# Notebook: a nanobody against a Nocardia carrier domain

## The starting nanobody and how it sits

The target was a carrier domain-containing protein from Nocardia, possibly one domain of a longer protein. Carrier domains hold reaction intermediates on a flexible arm attached to a conserved serine.

Target sequence: MNRAEVVAEIFALIKRFLPEYEGGNDESISFTAAGVDSLTTVDLIVASESKFGVEIPDTELPKLTTVSDLADYVMQHESDESGAA

The binder was a nanobody of 125 residues, which served as the first parent sequence.

Starting design: QVQLQESGGGLVQAGGSLRLSCAASGGSISRRLTGWFRQAPGKEREFVAASLWVFGETYYADSVRGRFTISRDNAKNTVYLEMNSLKPEDTAVYYCAAVKGGDASYDDPSDYDFWGQGTQVTVSS

A model of the two together, with the target as the first chain:
């Protein structure tokens, strides 16, 4: 997946867990400011691990406060896609 | 599957203190909403305290706020309830509980999936 696709999938997960989500598509706004509470954020992180095939350590989890943070983490840890390096 | 084991209950005089422990095995509780409930004879199980450690969040029933403190040691996979200024009304069986998934209300016992056996706390006047 490219980064734009990862971001779109993360927003899709947010809207699934929070059907009344009102944070728009701005990947830089914090989950808290967008109305995504802590339990929903854990759900989102766990779903993202499964969806993208990444592992997010507990020490990293609280540092991922925006969609952008989560997408960057996914891209850094799923970057074994065919040989760009 | 997560297994929970409480300890530290007992008999104490009003105004006294106790510390309850809940050791978890079979899985980490660091991402789980984990907490304490209590049940007095003839009453429904009621919420006492809960914690979501990865975000440093804690919740307390109004009746225990300022007197009880939930804490945890993730290296030992253990949750604690420090109970101070105990009152006869705190007499109950105390249960440790944890949520399997994230879709839960912290104060609703029906949303908790894993339960310990309970430990008796008796506060005498």
């Amino acid at each position: 997946m490219n980064r734009a696709e990862v971001v779109a999938e993360i927003f899709a997960l947010i809207k699934r867990f929070l059907p009344e989500y009102e944070g728009g598509n701005d990947e830089s706004i914090s989950f808290t400011a967008a109305g995504v509470d802590s339990l929903t954020t854990v759900d989102l992180i766990v779903a993202s691990e499964s969806k993208f095939g990444v592992e997010i350590p507990d020490t990293e989890l609280p540092k991922l406060t925006t969609v952008s943070d989560l997408a960057d983490y996914v891209m850094q840890h799923e970057s074994d896609e065919s040989g760009a390096a | 599957q997560v297994q929970l084991q409480e300890s530290g209950g007992g008999l104490v005089q009003a105004g006294g203190s106790l510390r309850l422990s809940c050791a978890a095995s079979g899985g980490s509780i660091s991402r789980r909403l984990t907490g304490w409930f209590r049940q007095a004879p003839g009453k429904e199980r009621e919420f006492v305290a809960a914690s979501l450690w990865v975000f440093g969040e804690t919740y307390y029933a109004d009746s225990v706020r300022g007197r009880f403190t939930i804490s945890r040691d993730n290296a030992k996979n253990t949750v604690y309830l420090e109970m101070n200024s105990l009152k006869p009304e705190d007499t109950a069986v105390y249960y440790c509980a944890a949520v399997k998934g994230g879709d839960a209300s912290y104060d609703d016992p029906s949303d908790y999936d894993f339960w310990g056996q309970g430990t008796q706390v008796t506060v005498s006047s």

Residues are numbered sequentially along each chain. Structures and outcomes alike come from a prediction model, not from measurement, and real binding may differ.

In the starting model, all three binding loops (CDRs) met the target. In CDR1, the binder's Ser30 hydrogen-bonded to the target's Asp58. Its neighbor Arg31 formed salt bridges with the target's Glu49 and Asp58, hydrogen-bonded through its side chain to the backbone of Ile56, and lay against Leu61. Binder Leu33 rested on the target's Leu39.

In CDR2, binder Leu52 covered Ser38, Leu39 and Val42, while Phe55 spread over Ser38, Thr41, Val42, Leu61 and Pro62. Val54 sat against Asp58 and Leu61, and Glu57 hydrogen-bonded to Ser38. In CDR3, the backbone of binder Gly102 hydrogen-bonded to the target's Asp43.

## CDR1 and the tip of CDR3

The first mutant combined Ser30 to Gly, Arg31 to Leu and Gly102 to Tyr. The first two replaced the binder's polar contacts with Asp58, Glu49 and Ile56; the third altered the residue whose backbone met Asp43. Computed binding went down sharply, and the parent sequence stayed as it was. The model no longer placed the binder with confidence, so there were no new contacts to read. Losing Arg31's positive charge opposite two acids is a likely contributor, though the three changes were not separated.

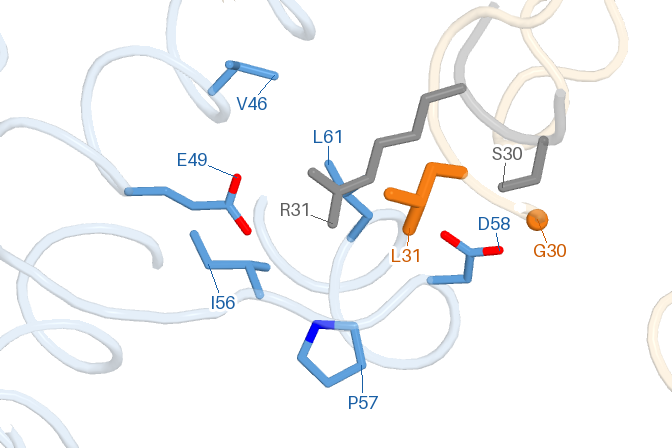
Close-up of Arg31 to Leu and Ser30 to Gly, with the old side chains gray, the new ones orange and the target's Val46, Glu49, Ile56, Pro57, Asp58 and Leu61 blue. Each close-up shows one of several predicted models, with close polar atoms joined by dashes; some don't hold up in repeat predictions, and the text doesn't count them.

The next mutant carried Arg32 to Thr, Leu33 to Tyr and Asp103 to Arg. In the parent sequence, Arg32 had no steady target contact, Leu33 lay on the target's Leu39, and Asp103 only brushed Asp43. Computed binding went up, and all three changes were carried forward. Tyr33 kept the Leu39 contact, Thr32 grazed the same leucine, and Arg103 reached lightly toward Phe17, Leu18 and Glu20, while Leu52 lost its contact with Val42. Trading a negative charge near Asp43 for a positive one near Glu20 may have helped, but the gain belongs to the trio.

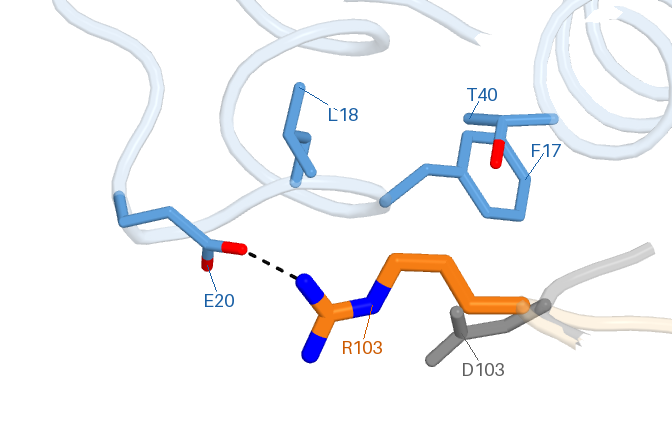
Close-up of Asp103 to Arg, with the old binder laid onto the new pose and the target's Phe17, Leu18, Glu20 and Thr40 drawn.

Gly102 to His was then tried alone. In the new parent sequence, the glycine made only slight contact with the target's Leu39 and Asp43. Computed binding was essentially unchanged, and the glycine was kept. His102 made the same slight contacts, which fits the flat result.

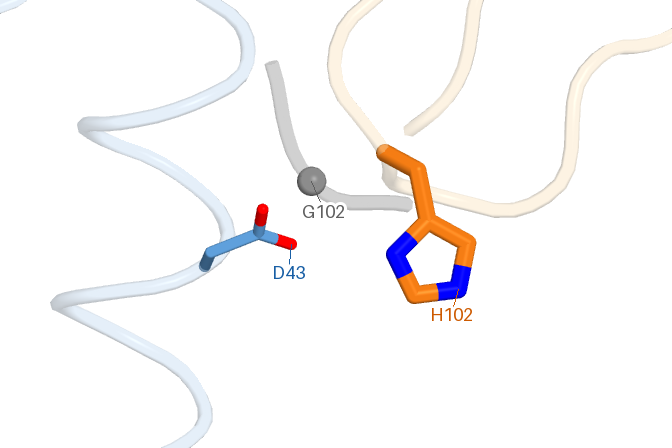
Close-up of Gly102 to His, with the target's Asp43 drawn.

Another mutant paired Tyr33 to Gln with Arg103 to Lys. Tyr33 had been resting on the target's Leu39, and Arg103 had been lightly touching Phe17, Leu18 and Glu20. Computed binding dropped steeply; neither change was kept. The model gave no trustworthy placement. Lysine preserves the positive charge at 103, so the loss of an aromatic ring against Leu39 is the likelier problem, although this pair alone cannot prove it.

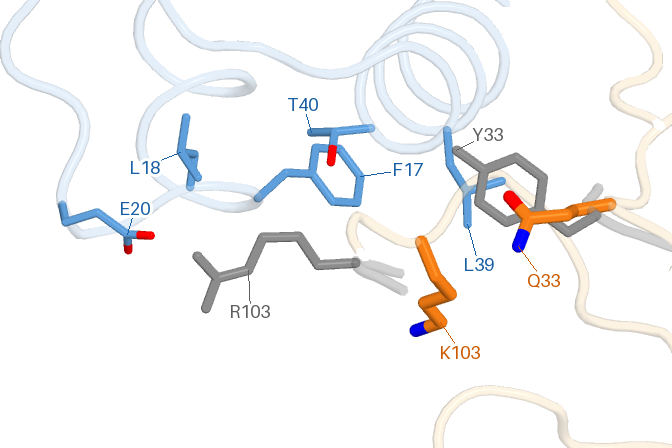
Close-up of Arg103 to Lys and Tyr33 to Gln, with the mutant laid onto the earlier design's pose and the target's Phe17, Leu18, Glu20, Leu39 and Thr40 drawn.

## CDR2 opposite Ser38 and Leu39

Here the changes were Leu52 to Met, Glu57 to Arg and Ala104 to Phe. Leu52 had covered the target's Ser38 and Leu39, Glu57 had hydrogen-bonded to Ser38, and Ala104 had just reached Leu39. Computed binding went far down, leaving the parent sequence in place. No reliable interface emerged. The much larger side chain at 104 may have crowded the contact, but any of the three changes could be responsible.

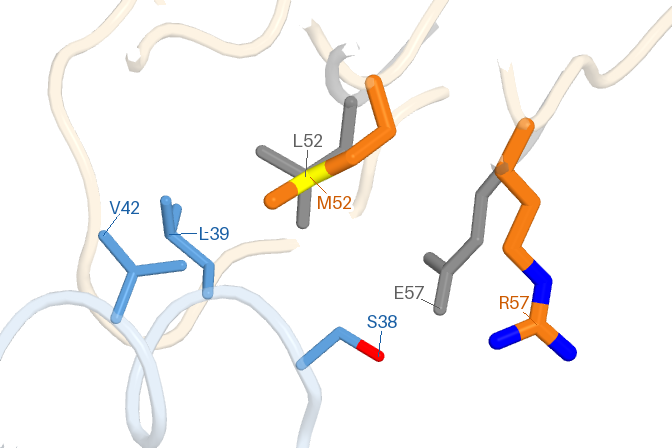
Close-up of Leu52 to Met and Glu57 to Arg, with the mutant laid onto the earlier design's pose and the target's Ser38, Leu39 and Val42 drawn.

## The CDR1 arginine and its neighbors

Arg31 to Tyr came together with Arg103 to Gln. By this stage Arg31 lay against the target's Val42 and Leu61, while keeping its salt bridges to Glu49 and Asp58 and its hydrogen bond to the backbone of Ile56. Arg103 still made light contact with Phe17, Leu18 and Glu20. Computed binding fell a long way, and the parent sequence was retained. The predicted pose became unreliable. Both changes removed positive charge from a surface that offers acids, a plausible reason for the fall.

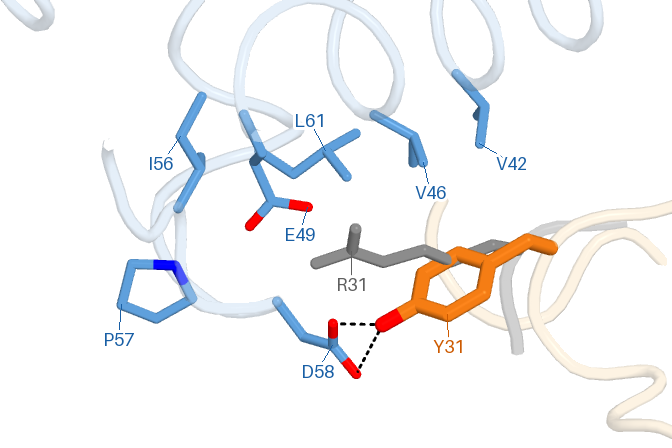
Close-up of Arg31 to Tyr, with the target's Val42, Val46, Glu49, Ile56, Pro57, Asp58 and Leu61 drawn.

The following mutant had a single change, Tyr33 to Arg, at the position resting on the target's Leu39. Down went computed binding, by a large margin, and Tyr33 remained. The model could not settle the binder on the target. With nothing else altered, the drop can be assigned to this position: a charged side chain probably suits greasy Leu39 poorly.

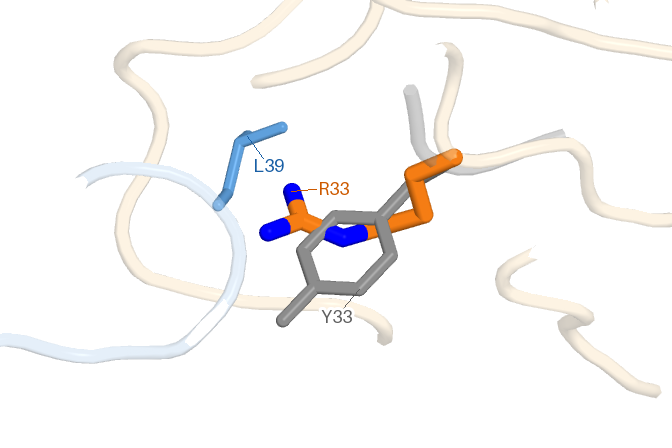
Close-up of Tyr33 to Arg, with the mutant laid onto the earlier design's pose and the target's Leu39 drawn.

Arg31 to Leu returned, now with Val54 to Leu and Ala104 to Met. Arg31 held the contacts just described, Val54 sat against the target's Asp58 and Leu61, and Ala104 skimmed Leu39. Computed binding was much lower, so none of these changes was adopted. Again the placement lost its confidence. Leucine cannot replace arginine's charge beside Glu49 and Asp58, which may explain much of the drop, but the other two changes remain possible contributors.

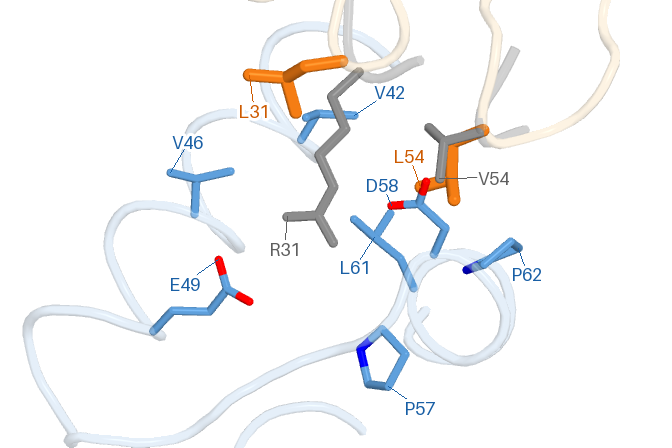
Close-up of Arg31 to Leu and Val54 to Leu, with the mutant laid onto the earlier design's pose and the target's Val42, Val46, Glu49, Pro57, Asp58, Leu61 and Pro62 drawn.

Thr32 to Trp was joined by Gly101 to Leu. Thr32 had only grazed the target's Leu39, and Gly101 had no steady contact. Computed binding again went down severely, and the parent sequence stood. There was no dependable pose to inspect. Both new side chains are far larger than the old ones, so crowding is a reasonable inference, with the blame undivided.

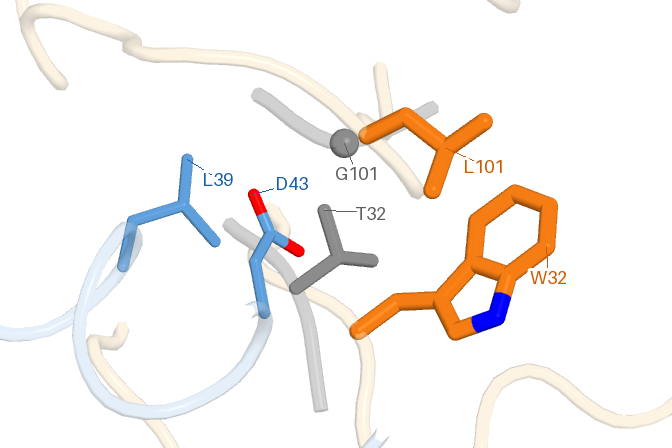
Close-up of Gly101 to Leu and Thr32 to Trp, with the mutant laid onto the earlier design's pose and the target's Leu39 and Asp43 drawn.

## The middle of CDR2

This mutant joined Ser30 to Arg, Leu52 to Trp and Glu57 to His. The old residues gave a hydrogen bond to the target's Asp58, cover over Ser38 and Leu39, and a hydrogen bond to Ser38, respectively. Computed binding went down by a wide margin, and all three originals stayed. The model lost a clear view of the interface. Arginine could in principle suit Asp58, so charge there does not readily explain the result; the bulk of Trp52 and Arg30 might.

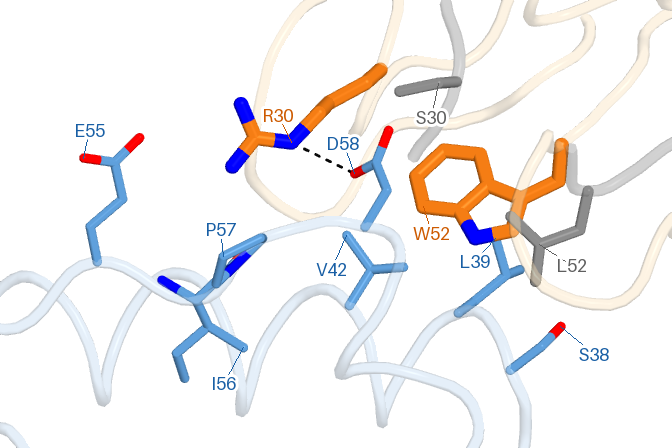

Close-up of Leu52 to Trp and Ser30 to Arg, with the target's Ser38, Leu39, Val42, Glu55, Ile56, Pro57, Asp58 and Leu61 omitted from none but the last, which is not drawn.Leu52 to Gln was then tried with Gly102 to His. Leu52 covered the target's Ser38 and Leu39, and Gly102 lightly met Leu39 and Asp43. Computed binding fell heavily, and the parent sequence was unchanged. No firm placement resulted. Because His102 alone had made no difference in this same parent sequence, suspicion falls on Gln52, whose polar side chain is a poor match for Leu39.



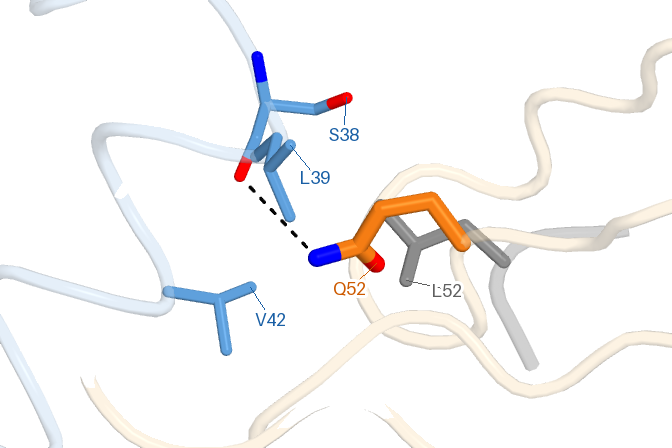
Close-up of Leu52 to Gln, with the target's Ser38, Leu39 and Val42 drawn.

Next came Phe55 to Tyr with Val99 to Ile. Phe55 spread over the target's Ser38, Thr41, Val42, Leu61 and Pro62, whereas Val99 had no steady contact. Computed binding went up, and both changes entered the parent sequence. Tyr55 kept every contact but Thr41, and Ile99 now grazed Leu39, while Leu52 lost its hold on that leucine. Tyrosine keeps the aromatic ring and adds a polar group, which may suit this mixed patch, but the two changes share the credit.

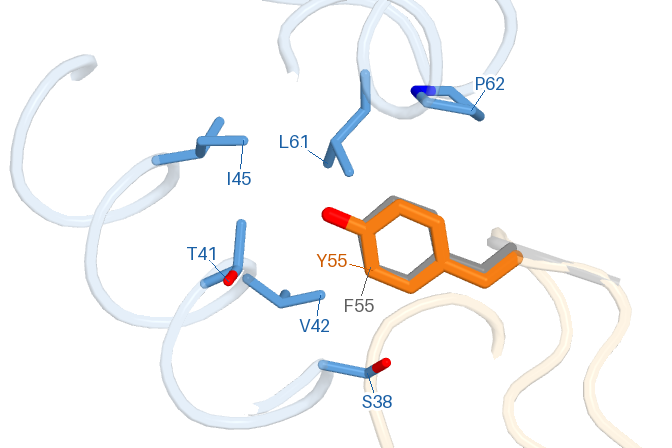
Close-up of Phe55 to Tyr, with the target's Ser38, Thr41, Val42, Ile45, Leu61 and Pro62 drawn.

## Loop positions in and around the contact

Asp107 to Tyr was a lone change in CDR3, at a residue without steady target contact. Computed binding held level, and Asp107 was kept. Tyr107 made no steady contact either, consistent with a position that matters little to the interface.

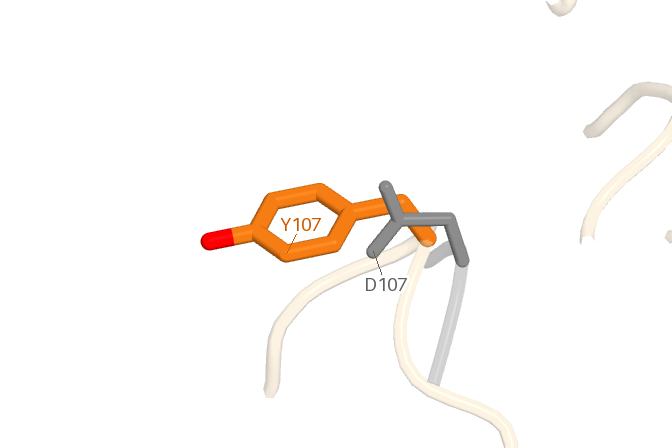
Close-up of Asp107 to Tyr, with no target residue close enough to be drawn.

Ile29 to Thr was combined with Leu52 to Phe. Ile29 had no steady target contact, and Leu52 was by now touching only the target's Ser38. Computed binding rose, and both changes were carried forward. Thr29 still met nothing steadily, but Phe52 covered Ser38, Leu39 and Val42. The larger greasy ring plausibly accounts for that wider cover, though the share owed to Thr29 is unknown.

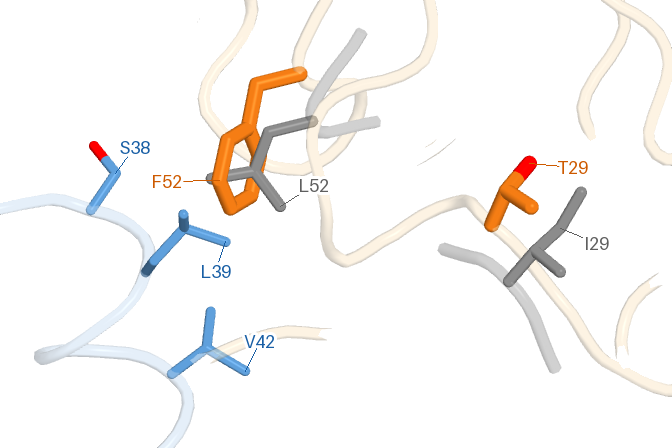
Close-up of Leu52 to Phe and Ile29 to Thr, with the target's Ser38, Leu39 and Val42 drawn.

The next mutant held Glu57 to Thr and Gly102 to Leu. Glu57 hydrogen-bonded to the target's Ser38, and Gly102 made slight contact with Leu39 and Asp43. Computed binding went down greatly, and the parent sequence was kept. Thr57 had no steady contact, Leu102 lay against Asp43, and Ile99 lost its place on Leu39. A greasy side chain against a charged aspartate is a weak exchange for a lost hydrogen bond, though the two effects cannot be separated.

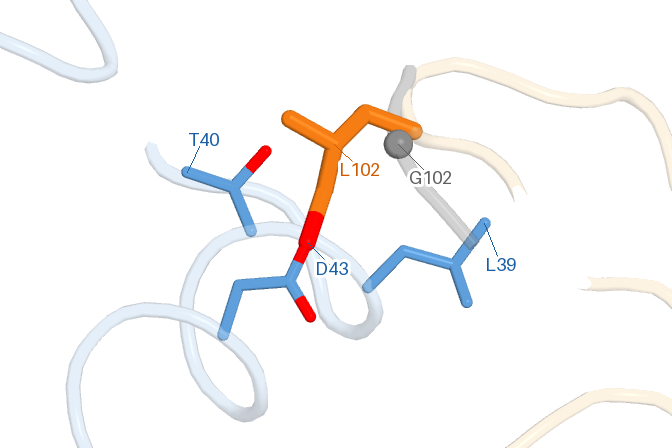
Close-up of Gly102 to Leu, with the target's Leu39, Thr40 and Asp43 drawn.

Thr34 to Val, in CDR1, was tested by itself. Thr34 had no steady target contact. Computed binding went up, and the valine was carried forward. Val34 touched nothing on the target either, so the contacts do not explain the gain.

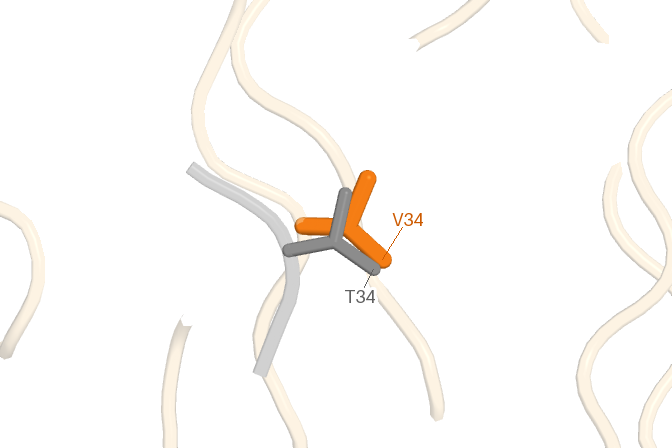
Close-up of Thr34 to Val, with no target residue close enough to be drawn.

## The whole interface

The Thr34 to Val mutant was the overall best, with computed binding far above that of the starting design.

Final design: QVQLQESGGGLVQAGGSLRLSCAASGGSTSRTYVGWFRQAPGKEREFVAASFWVYGETYYADSVRGRFTISRDNAKNTVYLEMNSLKPEDTAVYYCAAIKGGRASYDDPSDYDFWGQGTQVTVSS

Its interface was modelled with confidence. Arg103 now formed a salt bridge with the target's Glu20, and the backbone of Gly102 hydrogen-bonded to Asp43.

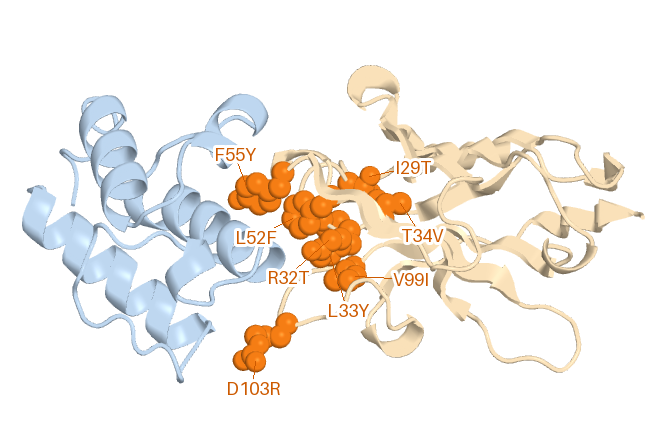
The whole final complex, with the target pale blue, the binder pale orange and the side chains that differ from the start shown as orange spheres.

## What this target wants from a binder

The predictions favor a greasy, partly aromatic center with charged and polar contacts around it. Against the target's Leu39, binder position 33 wants tyrosine; leucine served at the start, whereas arginine alone was costly and glutamine fell in a pair. Position 52 wants a greasy side chain over Ser38, Leu39 and Val42. Phenylalanine did best there, in company with another change, while glutamine looked harmful and methionine and tryptophan failed only within groups. Position 55 wants an aromatic ring, with tyrosine preferred as part of a pair.

Around that center, position 31 wants arginine, facing Glu49 and Asp58. Leucine and tyrosine both accompanied large drops, though never alone. Serine at 30 and glutamate at 57 are the safer choices for their hydrogen bonds to Asp58 and Ser38, as every replacement tried sat in a mutant that fell. Position 103 favors arginine near Glu20; lysine and glutamine were never tested apart from other changes.

Glycine at 102 is a sound default: histidine was tolerated, but tyrosine and leucine appeared only in mutants that dropped. Bulk at 32, 101 and 104 deserves caution for the same reason, without proof against any one change. Finally, Val34 is a reminder that a residue with no target contact can still shift the prediction, and that contacts alone do not always say why.